The target is an AraC effector-binding domain-containing protein from Actinomycetes: MTHDVSITTVPERHLAAVRTSTTFAEIPTFMGSAFERVAAHLGSLGLLGDGPAAAKYGDMDPATGRVTVSAGFVVPQPIEGDGAVVADVLPAGEVATTTHLGPYSAVSEAYDAIAAAMALHGRELDESTMWEEYWSPPGTPDDQTRTVVFCPLRPVG

The starting minibinder, 87 residues long: RRRRRRRRLRKRERKRFRELFRLAFKIAMDEIYIAQLLEELEEADDEDREEIEEELEEAIERYIKDWEKFEEIYEELKEEMLEVLNQ

Modelled complex:
């Protein structure tokens, strides 16, 4: 099914996260441990709330295959870190966004829809930073998972 | 000297990266869910045990298949990156 793409302005939001620079082989393990680490940290502070899990990432470096990833939870205020968990941000500004309902194999269609919307509106993405919000708990069937994709736009010049 | 030719394959690589990243998230969630089910199983009464064991088997099968697919796609990405370097 087609993805409805919105171009909108979002406020800066706070992300409690673990950050790394790593290869794809390690990303699944990194994300799992990061989500657990951040959830434990927030729980110990009494700050575990209803903010979604999120991951913010940069573009892959084609020479090394490495990517920078921040994974954690959206929080209403900057957290106090603990050496591994840091106060990160989801940037303010204009974004292209869409909701992807369904399996991981189709997520590229959400990004293709965003690219098509950019071409239609004469806009460009800032591909140095993108993020996803994960609104489905562990155990959710793949065809029912809900992921919101956020792609910042380059400023109109 | 120059890395400019890789920009076109970088778009393809970015597309595969996004597929891998979403799958990486799915694998992480499978692992967390399995851990949750194992805790529930340790505390389960007889009434609940069979249902939790069935869900656990399904979650483990899903986890294994997700990892297999991840590795398959990742190997394809690595091969494509190597082909570009050899041109």
């Amino acid at each position: 099914m087609t993805h409805d793409v919105s171009i909108t302005t979002v406020p800066e939001r706070h992300l409690a996260a673990v950050r790394t620079s790593t290869t794809f082989a390690e990303i699944p393990t990194f994300m799992g441990s990061a989500f657990e680490r951040v959830a434990a940290h927030l729980g110990s502070l009494g700050l575990l709330g209803d903010g979604p899990a999120a991951a913010k990432y940069g573009d892959m470096d084609p020479a090394t295959g490495r990517v920078t990833v921040s994974a954690g939870f959206v929080v209403p205020q900057p957290i106090e870190g603990d050496g591994a968990v840091v106060a990160d941000v989801l940037p303010a500004g204009e974004v292209a966004t869409t909701t992807h309902l369904g399996p991981y194999s189709a997520v590229s269609e959400a990004y293709d829809a965003i690219a098509a919307a950019m071409a239609l509106h004469g806009r460009e993405l800032d591909e140095s930073t993108m993020w996803e919000e994960y609104w489905s708990p562990p155990g959710t069937p793949d065809d029912q998972t809900r992921t919101v994709v956020f792609c910042p736009l380059r400023p109109v010049g | 000297r120059r890395r400019r030719r890789r920009r076109r394959l970088r778009k393809r690589e970015r597309k595969r990266f996004r597929e891998l990243f979403r799958l990486a998230f799915k694998i992480a969630m499978d692992e967390i869910y399995i851990a949750q089910l194992l805790e529930e199983l340790e505390e389960a009464d007889d009434e609940d045990r069979e249902e939790i064991e069935e869900e656990l088997e399904e979650a483990i099968e899903r986890y294994i298949k997700d990892w297999e697919k991840f590795e398959e796609i990742y190997e394809e990405l690595k091969e494509e990156m190597l082909e570009v370097l050899n041109q």

The binder meets the target mainly through its first helix, with further contacts from its second helix and N-terminal loop. The target offers helix residues such as Phe24, Pro28, Met31 and Tyr104, strand residues such as Tyr57 and Tyr134, and loops bearing Met60, Pro62 and Glu127. None of these binders has been made or assayed; all structures and binding effects are predictions. Each mutant is compared with the parent, the best design so far.

Q: Binder Phe25, in the first helix, rests against target Met31, Phe35 and Tyr134. Is the F25I mutant predicted to bind worse?

A: No, about equally. Isoleucine reaches the same residues, suggesting that this patch can do without an aromatic ring. The parent stays.

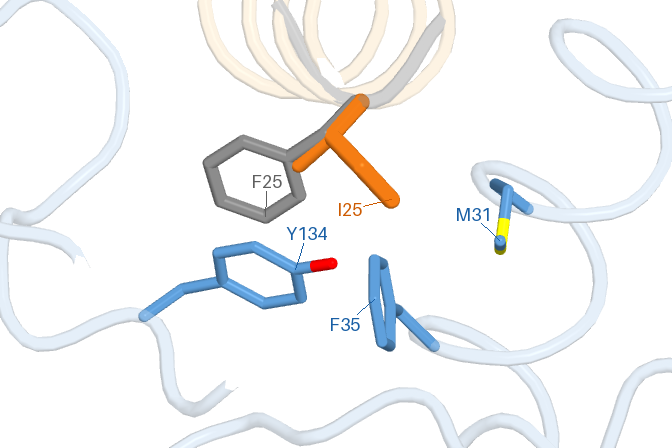
F25I beside target Met31, Phe35 and Tyr134, with the old side chain gray, the new one orange and target residues blue. Only one of the repeated predictions is pictured each time, with dashes for its possible hydrogen bonds; only those that persist from model to model count as bonds in the text.

Q: Say we engineer K69M into the second helix, where the lysine touches target Tyr104. Predicted gain, loss, or no real change in binding?

A: No real change, so lysine stays. Methionine also touches Tyr104, which probably uses the side chain's nonpolar length more than its charge.

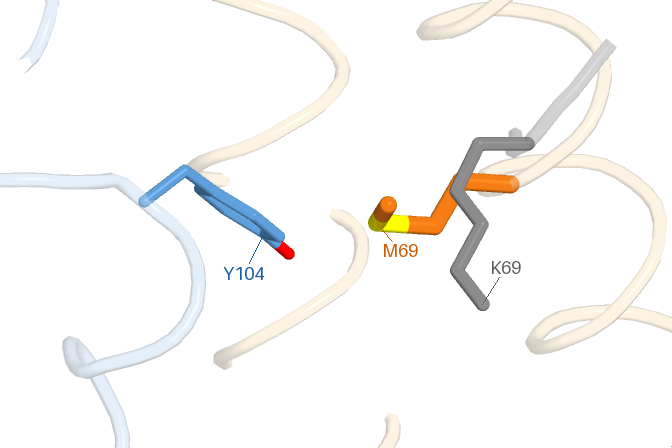
K69M beside target Tyr104.

Q: Arg22 of the first helix lies against target Tyr104 and Val107 and hydrogen-bonds to Thr147. Could R22G weaken the modelled interaction?

A: Unlikely; it should stay similar. Glycine gives up the hydrogen bond and only grazes Tyr104 and Val107. New contacts nearby, including a hydrogen bond from binder Lys15 to target Ser108, may compensate. The parent keeps its arginine.

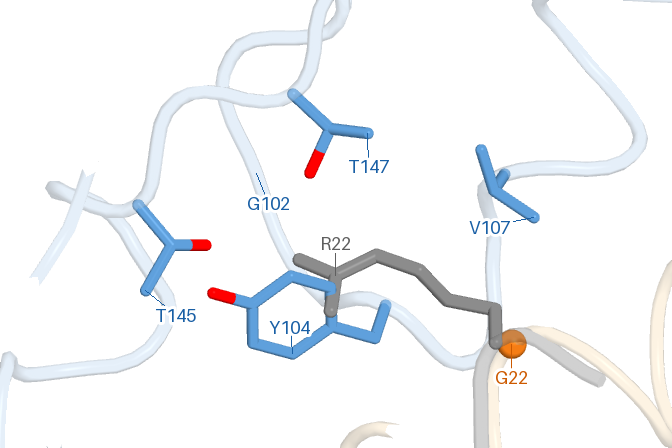
R22G with target Tyr104, Val107 and Thr147.

Q: Next along the helix, Leu23 also leans on target Tyr104. Is the L23I mutant expected to bind worse?

A: Yes, worse, and the change is dropped. Isoleucine makes no lasting contact with the target. It branches closer to the backbone than leucine does, which may put the tyrosine out of reach.

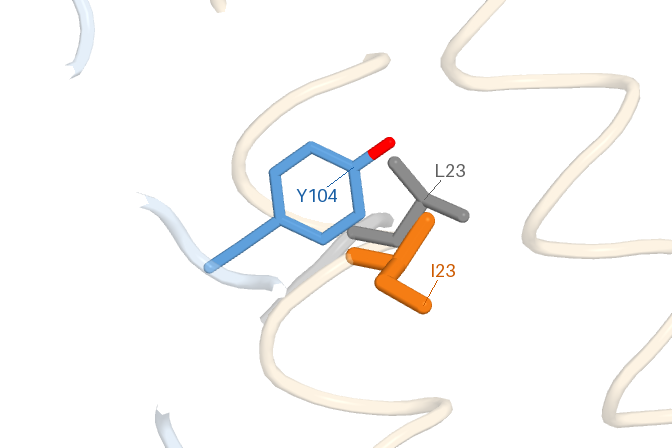
L23I near target Tyr104.

Q: Say we introduce A24V in the first helix, where the alanine sits against target Ile27 and Pro28. Does computed binding rise, fall or hold?

A: It falls steeply, so alanine remains. Valine touches Ile27 and Met31 but no longer Pro28, and binder Phe21 loses target Ile27. The space seems too tight for valine's extra methyl groups.

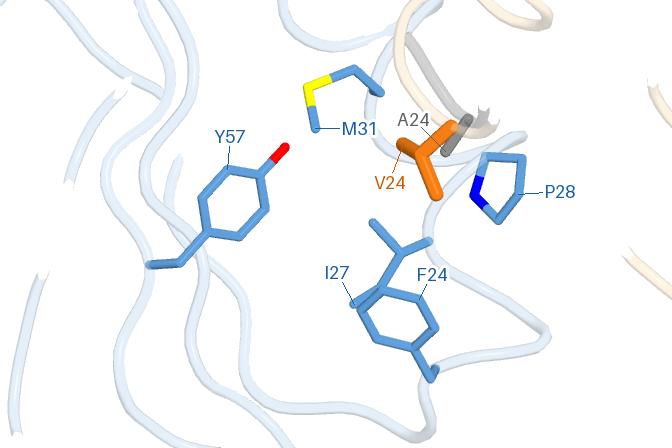
A24V among target Ile27, Pro28 and Met31.

Q: Phe70, in the binder's second helix, covers target Phe24 and Pro28. Could F70L weaken the predicted interaction?

A: Yes, it likely weakens it greatly, and the parent stands. Leucine has no stable contact with the target. A broad, flat ring suits aromatic and proline surfaces, and the smaller side chain apparently cannot span the gap.

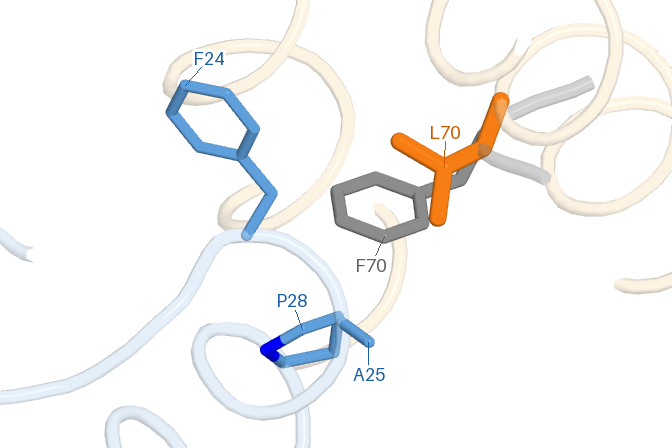
F70L with target Phe24, Ala25 and Pro28.

Q: Back at binder Ala24, against target Ile27 and Pro28, is the A24Y mutant predicted to bind worse?

A: Yes, far worse, and it is discarded. No reliable bound arrangement emerges, so there are no contacts to interpret. A bulky ring plausibly cannot fit where even valine seems crowded.

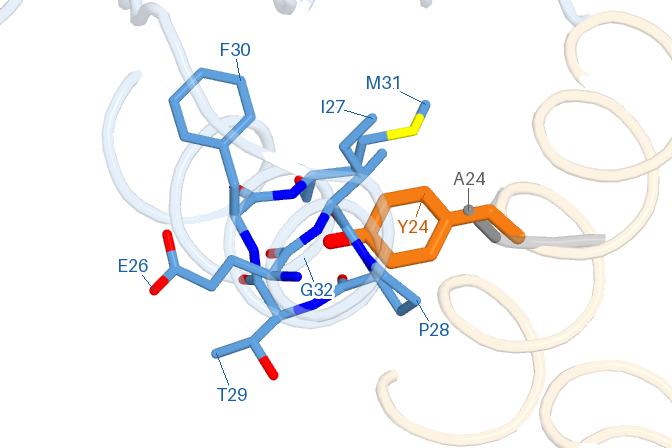
A24Y laid onto the parent's pose, near target Ile27, Pro28 and Met31.

Q: Say we make E13K in the first helix, where the glutamate has no regular contact with the target. Expected gain, loss, or no real change in binding?

A: Loss, so glutamate stays. Lysine makes no regular contact either, and the contacts do not explain the result. One possibility is that more positive charge unsettles a stretch of binder already rich in arginine and lysine.

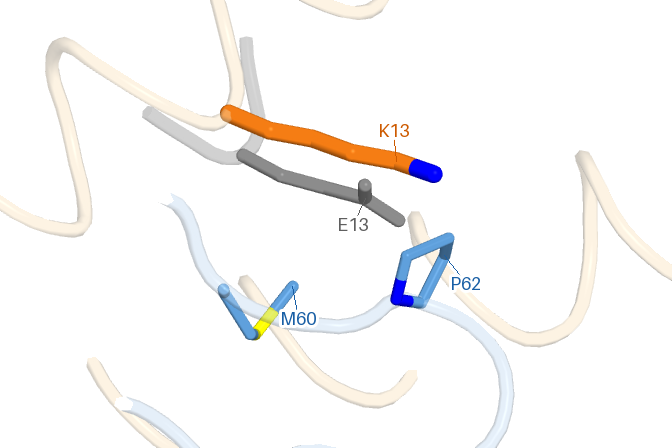
E13K with target Met60 and Pro62.

Q: Could A24L, replacing the binder alanine that touches target Ile27 and Pro28, weaken the modelled interaction?

A: Yes, it likely weakens it severely; the parent is kept. The binder shifts, leucine finds no consistent partner, and binder Glu31 ends up near the like charge of target Glu36. Crowding probably pushes the helix out of place.

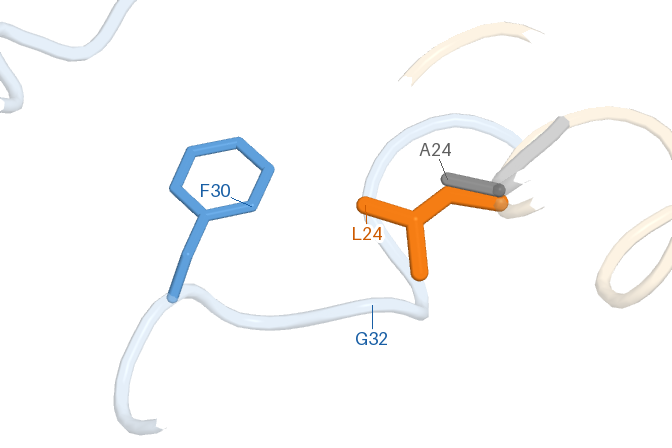
A24L near target Phe30 and Gly32, with the parent laid onto the mutant's pose.

Q: Arg14, in the first helix, forms salt bridges with target Asp59 and Glu127. Is the R14K mutant expected to bind worse?

A: No, better, and it becomes the parent. Lysine keeps only the Glu127 bridge, while binder Phe21 gains target Glu132 and binder Arg22 gains target Thr145. The slimmer cation may let the helix settle more comfortably, though the contacts give no clear cause.

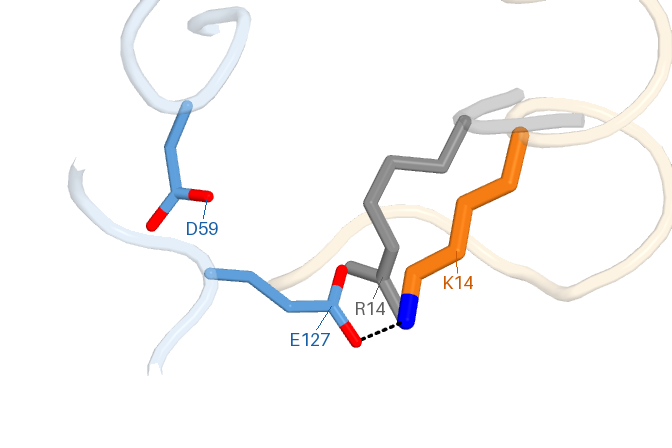
R14K with target Asp59 and Glu127.

Q: Say we put A24L into this new parent, whose Ala24 touches target Ile27, Pro28 and Met31. Predicted gain, loss, or no real change in binding?

A: A large loss, so alanine stays. The binder is displaced again, leucine retains only Met31, and binder Lys14 loses its bridge to target Glu127. The apparent size limit holds in both backgrounds.

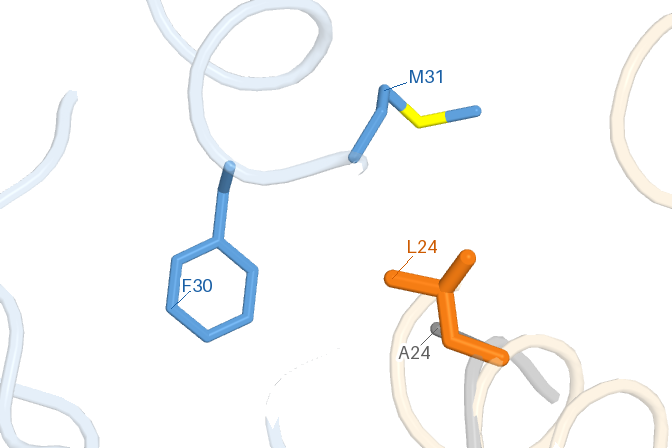
A24L near target Phe30 and Met31, with the parent laid onto the mutant's pose.

Q: One helical turn along, binder Ala28 touches target Met31. Could A28E weaken the computed interaction?

A: Yes, it likely does, and the change is not kept. The binder moves, leaving the glutamate against target Phe35 and close to Glu36. A carboxylate probably suits neither the nonpolar surface nor the neighboring negative charge.

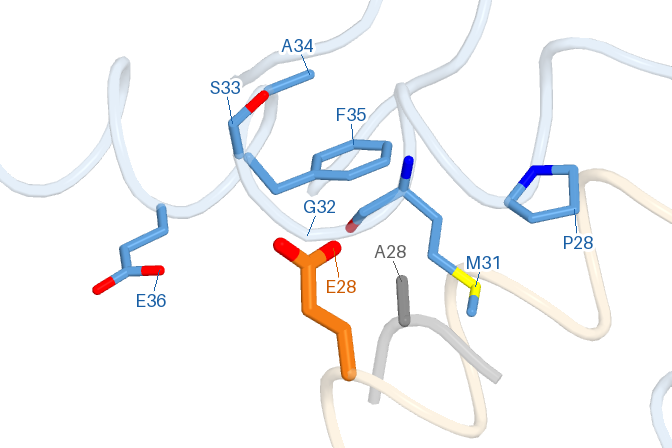
A28E with target Met31, Phe35 and Glu36.

Q: In the parent's N-terminal loop, Leu9 lies against target Met60 and Pro62. Is the L9M mutant predicted to bind worse?

A: No, better; it is the new parent and also carries R14K. Methionine keeps both partners, and its flexible, unbranched chain may fit the target loop more easily. Contacts elsewhere are both gained and lost, so the cause is uncertain.

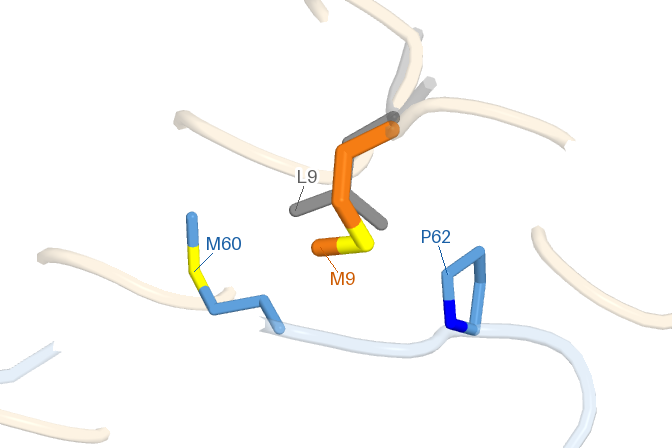
L9M beside target Met60 and Pro62.

Q: Say we introduce F21L in the first helix, where the ring nestles among target Ile27, Met31, Ala55, Tyr57, Val69 and Glu132. Does expected binding rise, fall or hold?

A: It falls, so phenylalanine remains. Leucine reaches only Tyr57, and binder Phe17 loses target Ile27 and Tyr57. The smaller side chain probably leaves this largely hydrophobic pocket underfilled.

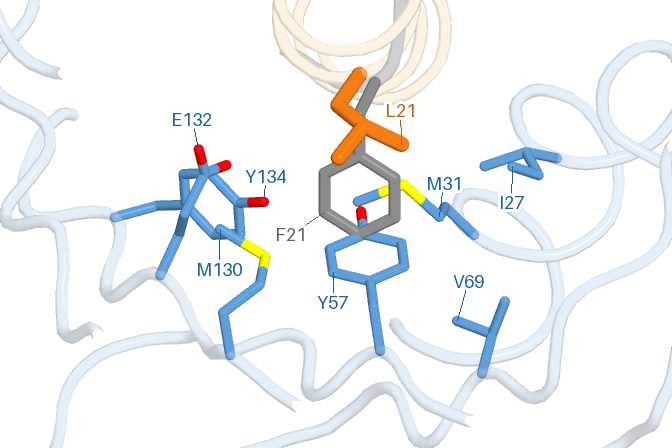
F21L among target Ile27, Met31, Tyr57, Val69 and Glu132.

Q: Ile32, farther along the first helix, touches target Pro138. Could I32V weaken the predicted interaction?

A: Unlikely; it should stay similar. Valine still meets Pro138, so isoleucine's extra carbon seems to add little. The parent is unchanged.

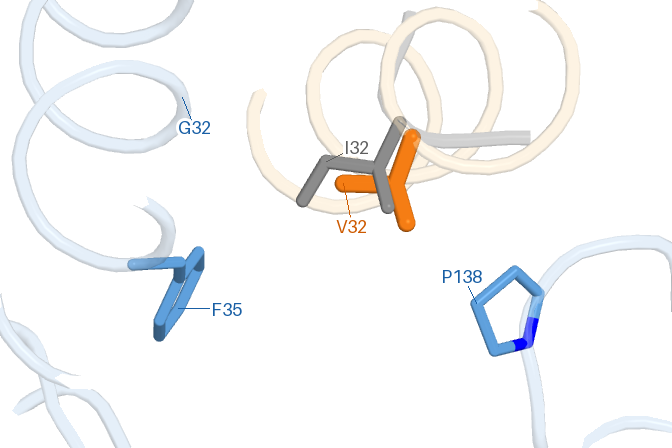
I32V with target Gly32, Phe35 and Pro138.

Q: Arg7, in the binder's N-terminal loop, rests on target Pro62. Is the R7K mutant expected to bind worse?

A: No, about equally, and arginine stays. Lysine only brushes the proline, suggesting that this contact contributes little.

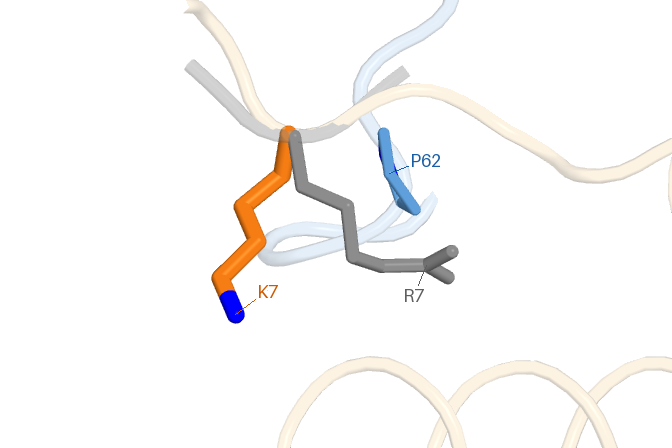
R7K near target Pro62.

Q: Say we engineer M29F into the first helix, where the methionine touches target Phe35 and Pro138. Predicted gain, loss, or no real change in binding?

A: Loss, so methionine stays. The ring keeps both partners and adds target Ala53 and Pro137, so lost contacts are not the explanation. A rigid ring may fit here with more strain than a flexible chain.

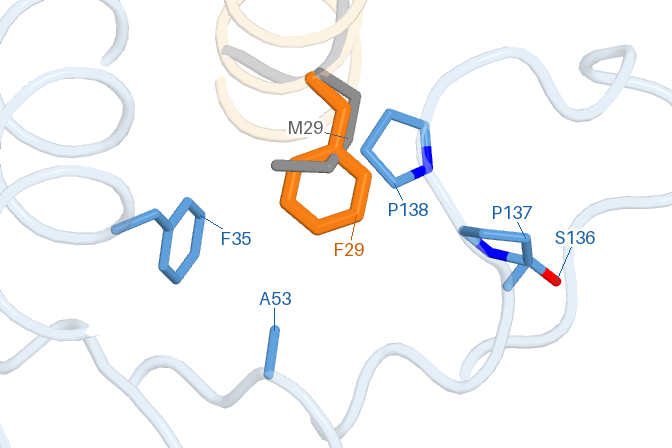
M29F among target Phe35, Ala53, Pro137 and Pro138.

The best design overall carries R14K and L9M, has a confidently modelled interface, and is predicted to bind better than the start: RRRRRRRRMRKREKKRFRELFRLAFKIAMDEIYIAQLLEELEEADDEDREEIEEELEEAIERYIKDWEKFEEIYEELKEEMLEVLNQ

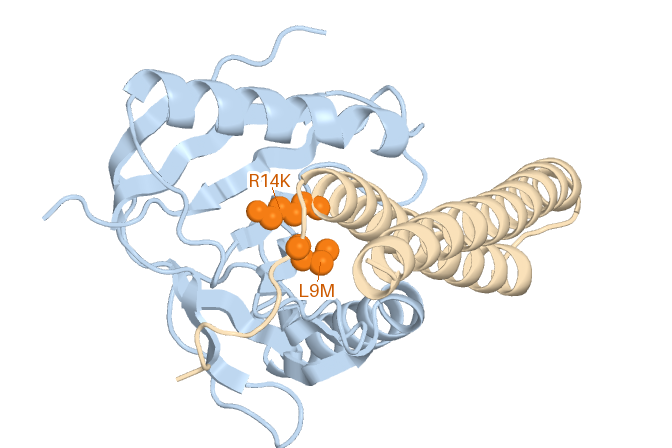
The final complex, with the target pale blue, the binder pale orange and the changed side chains as orange spheres.

For this target, the predictions favor a closely fitted hydrophobic core. They call for phenylalanine at binder position 21, filling the pocket by target Met31 and Tyr57, and at 70, over target Pro28. Binder positions 24 and 28 fare best as alanine, 23 as leucine against target Tyr104, and 29 as methionine by target Phe35 and Pro138. Toward the binder's N-terminus, they favor methionine at 9 against target Met60 and Pro62, glutamate at 13, and lysine at 14 paired with target Glu127. Binder positions 7, 22, 25, 32 and 69 tolerate the one alternative tried at each.

Above all, the predictions argue against enlarging binder Ala24 or shrinking Phe70 to leucine. They also disfavor leucine at 21, isoleucine at 23, lysine at 13, a bulky ring at 29, and an acid at 28 near target Glu36.